The target was a DUF1828 domain-containing protein from Clostridiales bacterium 43-6, possibly a single domain of it.

Target sequence: MDMRISKINNDDGSIELYFEGIGHWDDCELIINILVNENQCLVINENDMITDKDVFMKFKDIEFLLRHDYMLGNFLYTTNKSDFSTLEYLANNVIESIKVKFDNIQK

Starting nanobody binder (both chains numbered sequentially): QVQLQESGGGLVQAGGSLRLSCAASGSVLEYFRVTWYRQAPGKQREWVATMGLRGKTKYASSVEGRFTLSRDNAKNTVYLQMNSLKPEDTAVYYCNLRFISFEYWGQGTQVTVSS

Backbone model:
């Protein structure tokens, strides 16, 4: 199972955390479900487009974006570097939750 | 392993109703996107209805208003209620479950609607 988080630091200070191996549109719904139900996140707003989906989310006082891009897959996005460690924690929690569910399906 | 057992198909007269069942074993159905497809003889398989992980349902235009997709978590089963059936609904109906890279298909259940 090749699920992991990869990080891109952009020159403008924004950060992208990619859910590797979890890139399909259906997987975005699973990520949302885990963030909301298992990680105390809230969905503030959703914007569905033909090829992409933006999910504006909040964890405590931190607002961030979960984006599905047709070519790039699913990723978390923030323009605030001080939020990175929290978003990385959340992303890793999602990966761990999916691994547990994956193992339960295999049994 | 997840295994699917479809049931509820049969012969019914036009205007009648059937309820198809798709029972899953070996996993929690809640984590799966559930889709029904159908395939009539000599035709391509066509999408019928989908239930997403957050419970949102979508239907093909040919069945909207007549078919209802529902889930019973206690029985680990998904249902497709088919009302006001028409001869053109005659097909083998397949249940499909998806979680990440896992995809599971039932064997199909025949629905035949006589005029």
């Amino acid at each position: 199972m090749d699920m992991r988080i990869s990080k891109i630091n952009n020159d403008d200070g924004s950060i992208e955390l990619y859910f590797e191996g979890i890139g399909h549109w259906d997987d975005c719904e699973l990520i949302i479900n885990i963030l909301v139900n298992e990680n105390q996140c809230l969905v503030i707003n959703e914007n569905d487009m033909i090829t992409d989906k933006d999910v504006f989310m909040k964890f405590k006082d931190i607002e961030f974006l979960l984006r599905h891009d047709y070519m790039l897959g699913n990723f978390l996005y923030t323009t605030n570097k001080s939020d990175f460690s929290t978003l990385e924690y959340l992303a890793n929690n999602v990966i761990e939750s999916i691994k547990v569910k994956f193992d339960n399906i295999q049994k | 392993q997840v295994q699917l057992q479809e049931s509820g198909g049969g012969l019914v007269q036009a205007g009648g109703s059937l309820r198809l069942s798709c029972a899953a074993s070996g996993s929690v159905l809640e984590y799966f996107r559930v889709t029904w497809y159908r395939q009539a003889p000599g035709k391509q398989r066509e999408w019928v209805a989908t239930m997403g992980l957050r419970g949102k349902t979508k239907y093909a235009s040919s069945v909207e208003g007549r078919f209802t997709l529902s889930r019973d978590n206690a029985k680990n089963t998904v249902y497709l209620q088919m009302n006001s059936l028409k001869p053109e609904d005659t097909a083998v109906y397949y249940c499909n479950l998806r979680f990440i890279s896992f995809e599971y298909w039932g064997q199909g259940t025949q629905v035949t609607v006589s005029s």

All structures and outcomes below were computed, and none was tested experimentally.

Step 1 introduced F99K, S101Y and F102I into the binder's CDR3, and the variant ranked far worse than its parent, the starting design. Binder F99 had packed against target L30, K101, F102 and I105, and binder F102 against target F102, I105 and Q106, whereas S101 had made only marginal contact. The variant could not be placed reliably, plausibly because a largely nonpolar helical surface had lost its aromatic partners and been offered a charge.

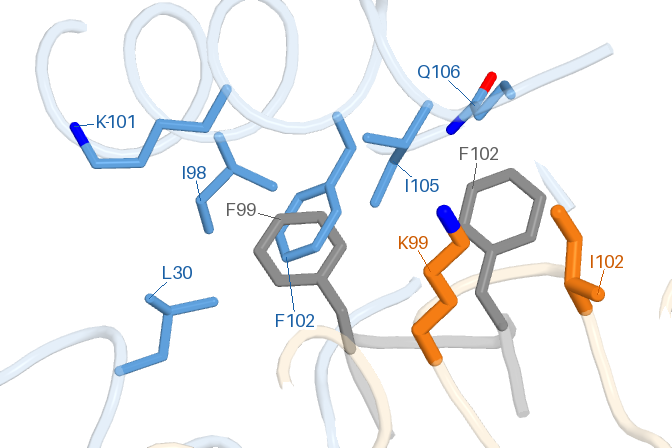
Binder F99K and F102I near target L30, K101, F102 and I105, with old side chains gray, new ones orange and target residues blue. Only one of the repeated predictions is pictured each time, with dashes for its possible hydrogen bonds; the description keeps to bonds found in a majority of the models.

Step 2 combined S27A and R33V in CDR1 with F102D, and was predicted to diminish binding. Binder S27 had only grazed target I105, but R33 had formed a salt bridge with target D26. Valine could not supply that charge, and aspartate was probably a poor replacement for a ring lying against target F102 and I105. No dependable pose emerged to test either explanation.

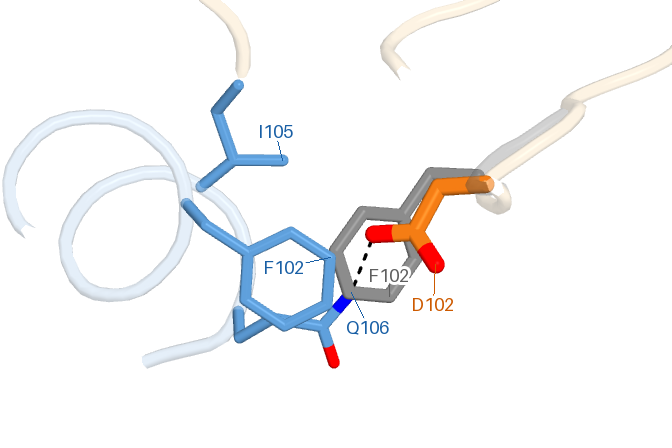
Binder F102D with target F102, I105 and Q106.

In step 3, R33K alone ranked better and was carried forward. Like arginine, the binder's lysine packed against target D26 and formed a salt bridge with it. The positive charge was thus conserved, and the contacts did not explain the gain.

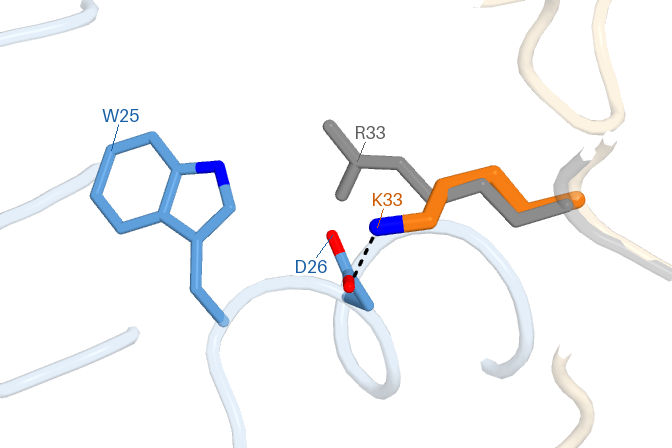
Binder R33K with target W25 and D26.

Step 4 made G26Q in CDR1, L53I in CDR2 and R98Y in CDR3, a combination computed to be favorable that became the parent. Binder Q26 lightly touched target N104, I105 and K107, where glycine had made no stable contact. I53 extended leucine's packing on target L30 to E29 and N33. Y98 replaced a glancing contact with packing on target D26 and a hydrogen bond to D27. The binder's N-terminus also engaged target I105 and Q106, although binder V28 and Y31 lost hold of N104. No substitution could be credited individually.

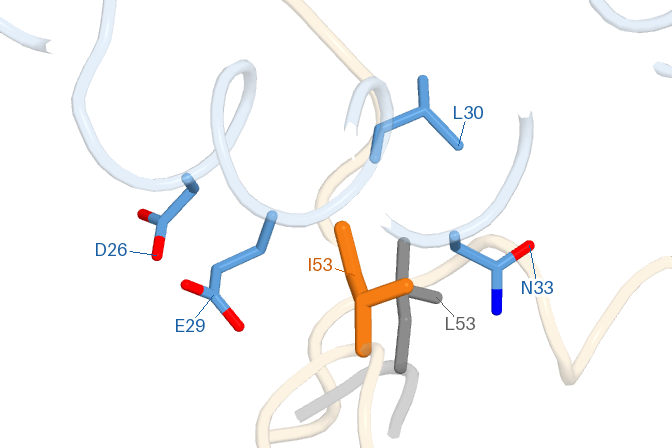
Binder L53I with target D26, E29, L30 and N33.

R54L and Y98M, in step 5, ranked worse. In CDR2, binder L54 packed against target E29, I32 and N33 but gave up arginine's salt bridges to E29 and E46, while M98 kept neither of tyrosine's contacts with D26 and D27. Losing polar partners for these acidic residues apparently outweighed any relief from moving a positive charge away from target K53.

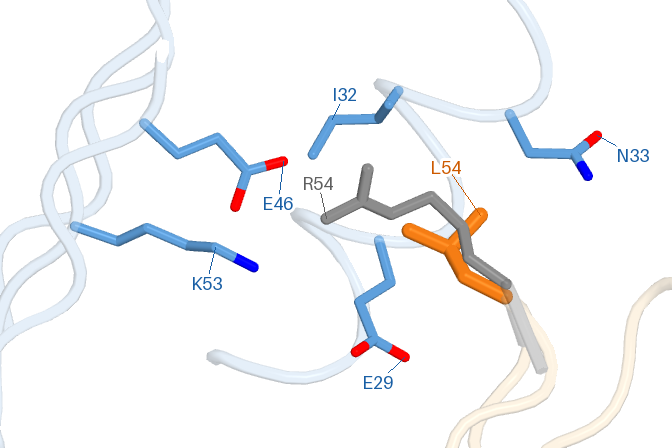
Binder R54L with target E29, I32, N33, E46 and K53.

Step 6 placed E30D and F32L in CDR1; the pair was predicted to boost binding and was retained. Binder D30 brushed target N33, which glutamate had not stably reached, and L32 touched I105 less than phenylalanine had. The benefit may have been indirect, with smaller side chains letting the loop settle: binder Y31 and the S27 backbone hydrogen-bonded to target N104, and Q1 gained a backbone hydrogen bond with Q106.

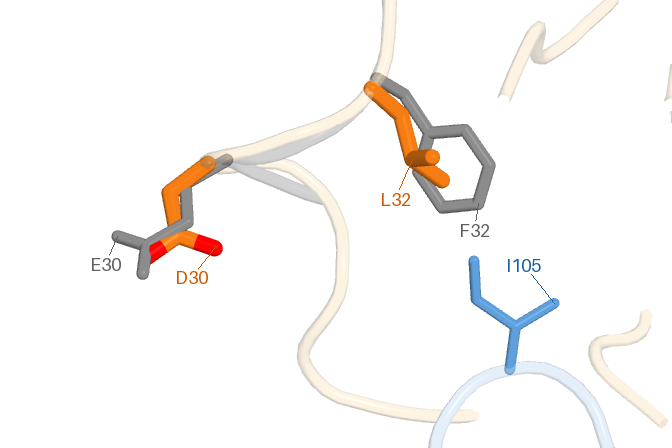
Binder F32L and E30D with target I105.

With F102Y in step 7, the ranking was essentially unchanged, and the parent was kept. Either ring on the binder packed against target M1 and F102, so the added hydroxyl appeared tolerated but unused.

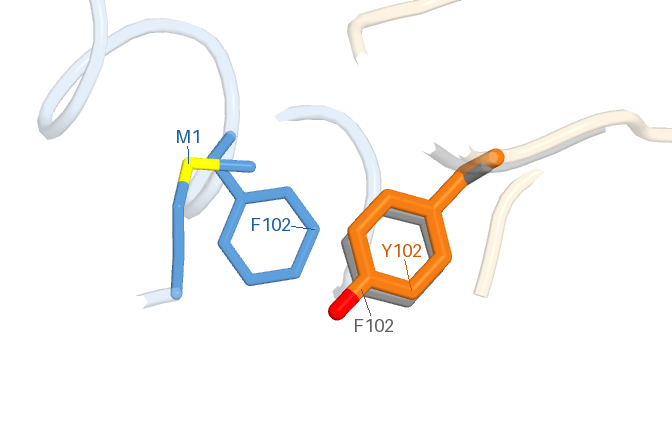
Binder F102Y with target M1 and F102.

Step 8 paired Y31I with the reversions Q26G and Y98R, and was computed to be strongly unfavorable. Binder Q26 had by then been hydrogen-bonding to the backbone of target N104, I105 and K107, which glycine did not do. I31 packed on target L30 and K101 but lost tyrosine's contacts with N104 and I105. R98 packed on target H24 and formed a salt bridge with D26 while forfeiting the bond to D27, so a new charge pair did not rescue the combination.

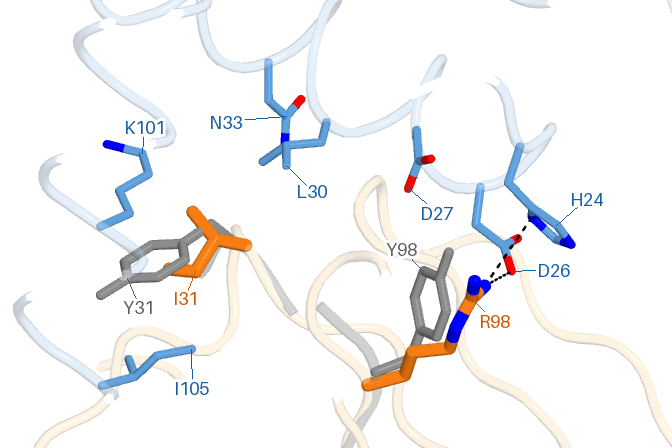
Binder Y31I and Y98R with target H24, D26, D27, L30, K101 and I105.

V28N and Y31Q followed in step 9 and ranked worse. Binder N28 lost valine's faint contacts with target N104 and I105. Q31, like isoleucine before it, lay against target L30 and K101 without bonding to N104, and binder Q26 and S27 also lost their bonds to that residue. Tyrosine's long, rigid side chain may have helped hold CDR1 against the end of this helix.

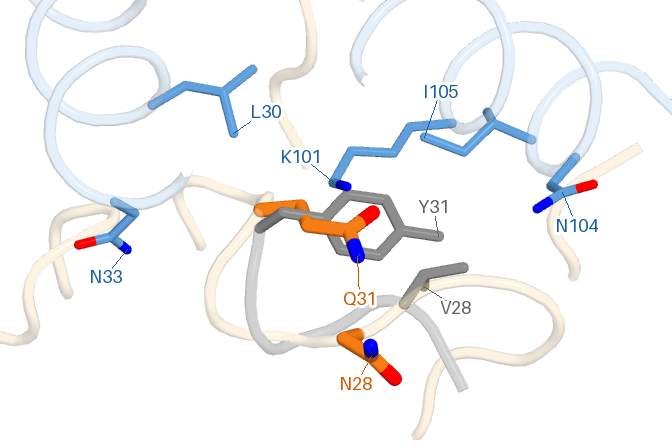
Binder Y31Q and V28N with target L30, K101, N104 and I105.

Step 10, comprising I53R, F99V and I100L, was predicted to diminish binding sharply. In the parent, binder F99 had spanned target M1, L30, I98, K101, F102 and I105, with I100 alongside on M1, I22, L30 and I98, and I53 on E29, L30 and N33. The variant had no trustworthy pose. Shrinking and reshaping the nonpolar core while adding a charge beside it was a plausible cause.

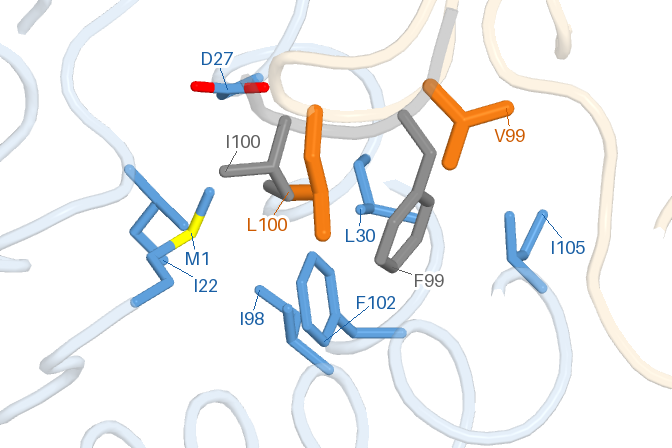
Binder I100L and F99V with target M1, I22, L30, I98, F102 and I105.

Y98S and F99N in step 11 ranked far worse. Binder S98 made no lasting contact with the target, and N99 reduced phenylalanine's broad packing to a light touch on target F102. The pose shifted, and the binder's N-terminus lost its backbone bonds to target I105 and Q106. Small polar side chains seemed unable to fill the space these rings had occupied.

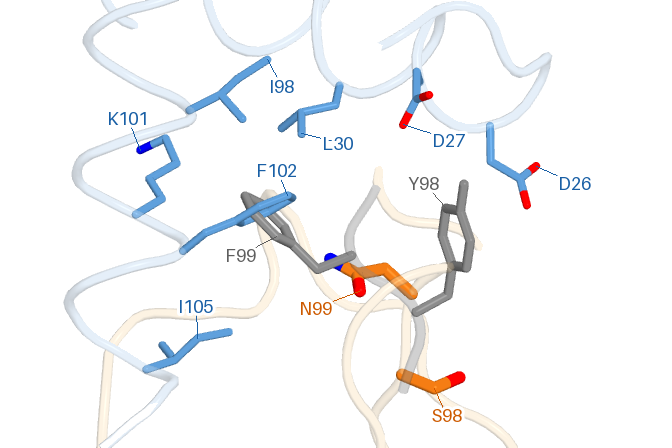
Binder F99N and Y98S with target D26, D27, L30, I98, F102 and I105.

Step 12 tested D30G, K33Y and I100V, which together were computed to be highly unfavorable. Binder G30 still grazed target N33. Y33 packed on target D26 and E29 and hydrogen-bonded to the D26 backbone, but the salt bridge was gone. The shorter V100 kept target M1 and I22 while losing L30 and I98. Both the missing charge and the reduced nonpolar contact may have contributed.

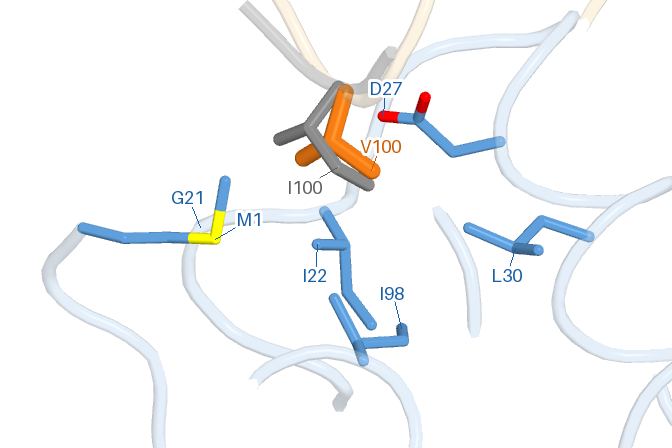
Binder I100V with target M1, I22, L30 and I98.

In step 13, Y31F and L32P ranked worse. Binder F31 preserved the packing on target K101 and I105 but, lacking a hydroxyl, lost the bond to N104, as did the S27 backbone. P32 lost leucine's slight contact with target I105 and may also have constrained the loop, so the hydroxyl could not be held solely responsible.

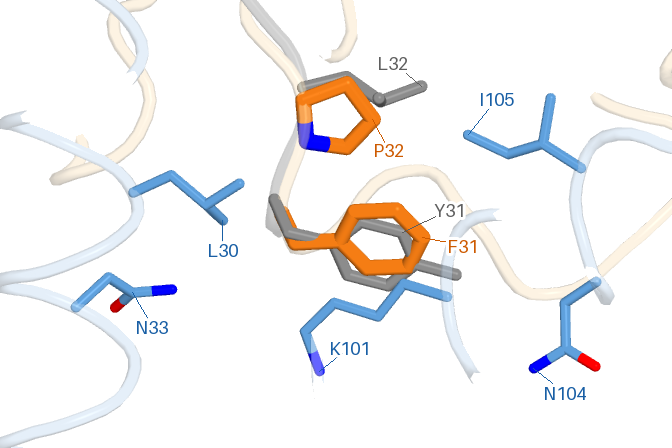
Binder Y31F and L32P with target K101, N104 and I105.

A large drop in binding was predicted for step 14, which combined K33Y, I100L and Y104K. Binder Y33 again traded the salt bridge with target D26 for a backbone hydrogen bond. L100 packed on target F102 instead of M1, I22, L30 and I98, suggesting that branching mattered as well as size. At the end of CDR3, K104 lost tyrosine's packing on target I105 and its hydrogen bond to Q106.

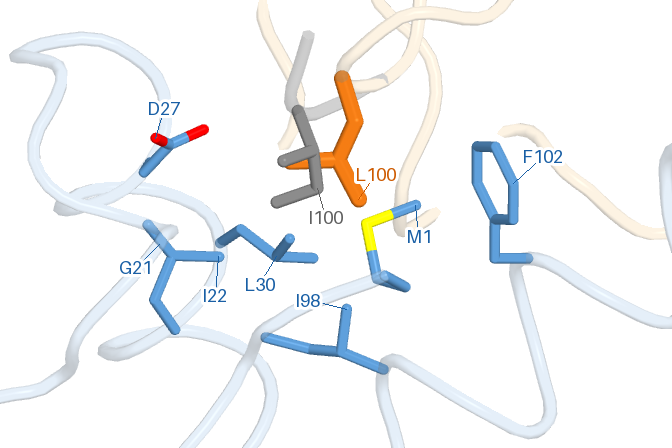
Binder I100L with target M1, I22, L30, I98 and F102.

L32V and S101G, in step 15, ranked better and gave the new parent. Binder V32 touched target I105 as lightly as leucine had, and G101 came just within reach of D27. Binder F99 lost target M1, I100 lost L30, and Q1 lost its backbone bond with Q106, so the contacts did not account for the improvement. Glycine may have eased the turn in CDR3.

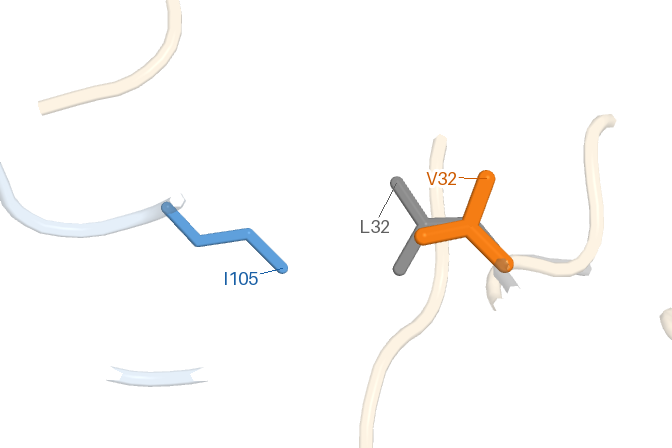
Binder L32V with target I105.

Step 16 made Y98H alone and was computed to be unfavorable. The binder's histidine only skimmed target D26 and did not bond to D27, and binder Q26 lost its bond to the target I105 backbone. The shorter ring presumably lacked the reach of tyrosine, the only residue modelled here that both packed on D26 and hydrogen-bonded to D27.

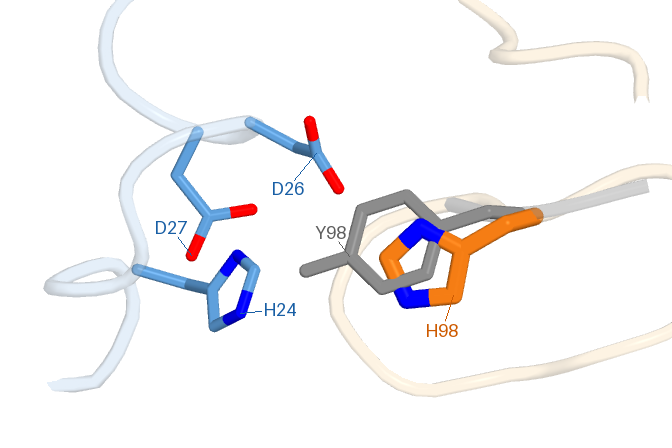
Binder Y98H with target H24, D26 and D27.

The best design overall came from step 15 and carried G26Q, E30D, F32V, R33K, L53I, R98Y and S101G. It ranked far better than the start, and its interface was predicted with confidence.

Best design: QVQLQESGGGLVQAGGSLRLSCAASQSVLDYVKVTWYRQAPGKQREWVATMGIRGKTKYASSVEGRFTLSRDNAKNTVYLQMNSLKPEDTAVYYCNLYFIGFEYWGQGTQVTVSS

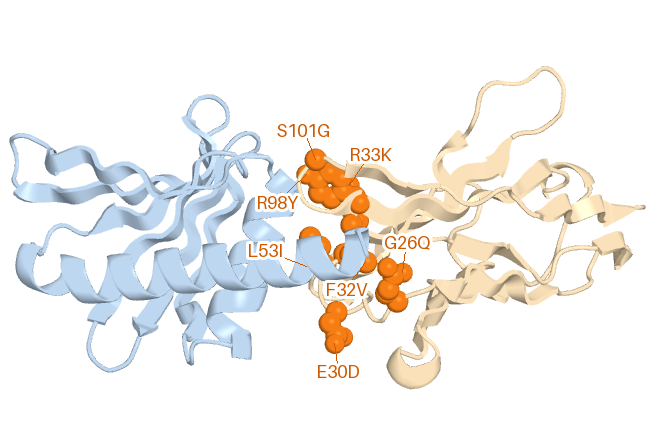
The final complex, with the target pale blue, the binder pale orange and side chains differing from the start as orange spheres.

The predictions favored a nonpolar CDR3 core: binder F99 across target L30, I98, K101, F102 and I105, I100 against M1, I22 and I98, and phenylalanine or tyrosine at binder position 102 against target M1 and F102. Beside this core, binder I53 covered target E29, L30 and N33. For the target's acidic residues, they favored binder K33 paired with D26, Y98 bonding to D27, and R54 paired with E29 and E46. The target's C-terminal end suited hydrogen bonds, made to its backbone by binder Q1, V2 and Q26, to N104 by S27 and Y31, and to Q106 by Y104, with both tyrosines also packing on I105. A small aliphatic residue at binder position 32 and glycine at 101 accompanied gains.

Designs were disfavored when they put small or charged residues in the core, removed the positive charge at binder position 33 or 54, or replaced binder I100 or the tyrosines at 31, 98 and 104. Of these preferences, only the one at position 98 was isolated by a single substitution; the others were inferred from combinations.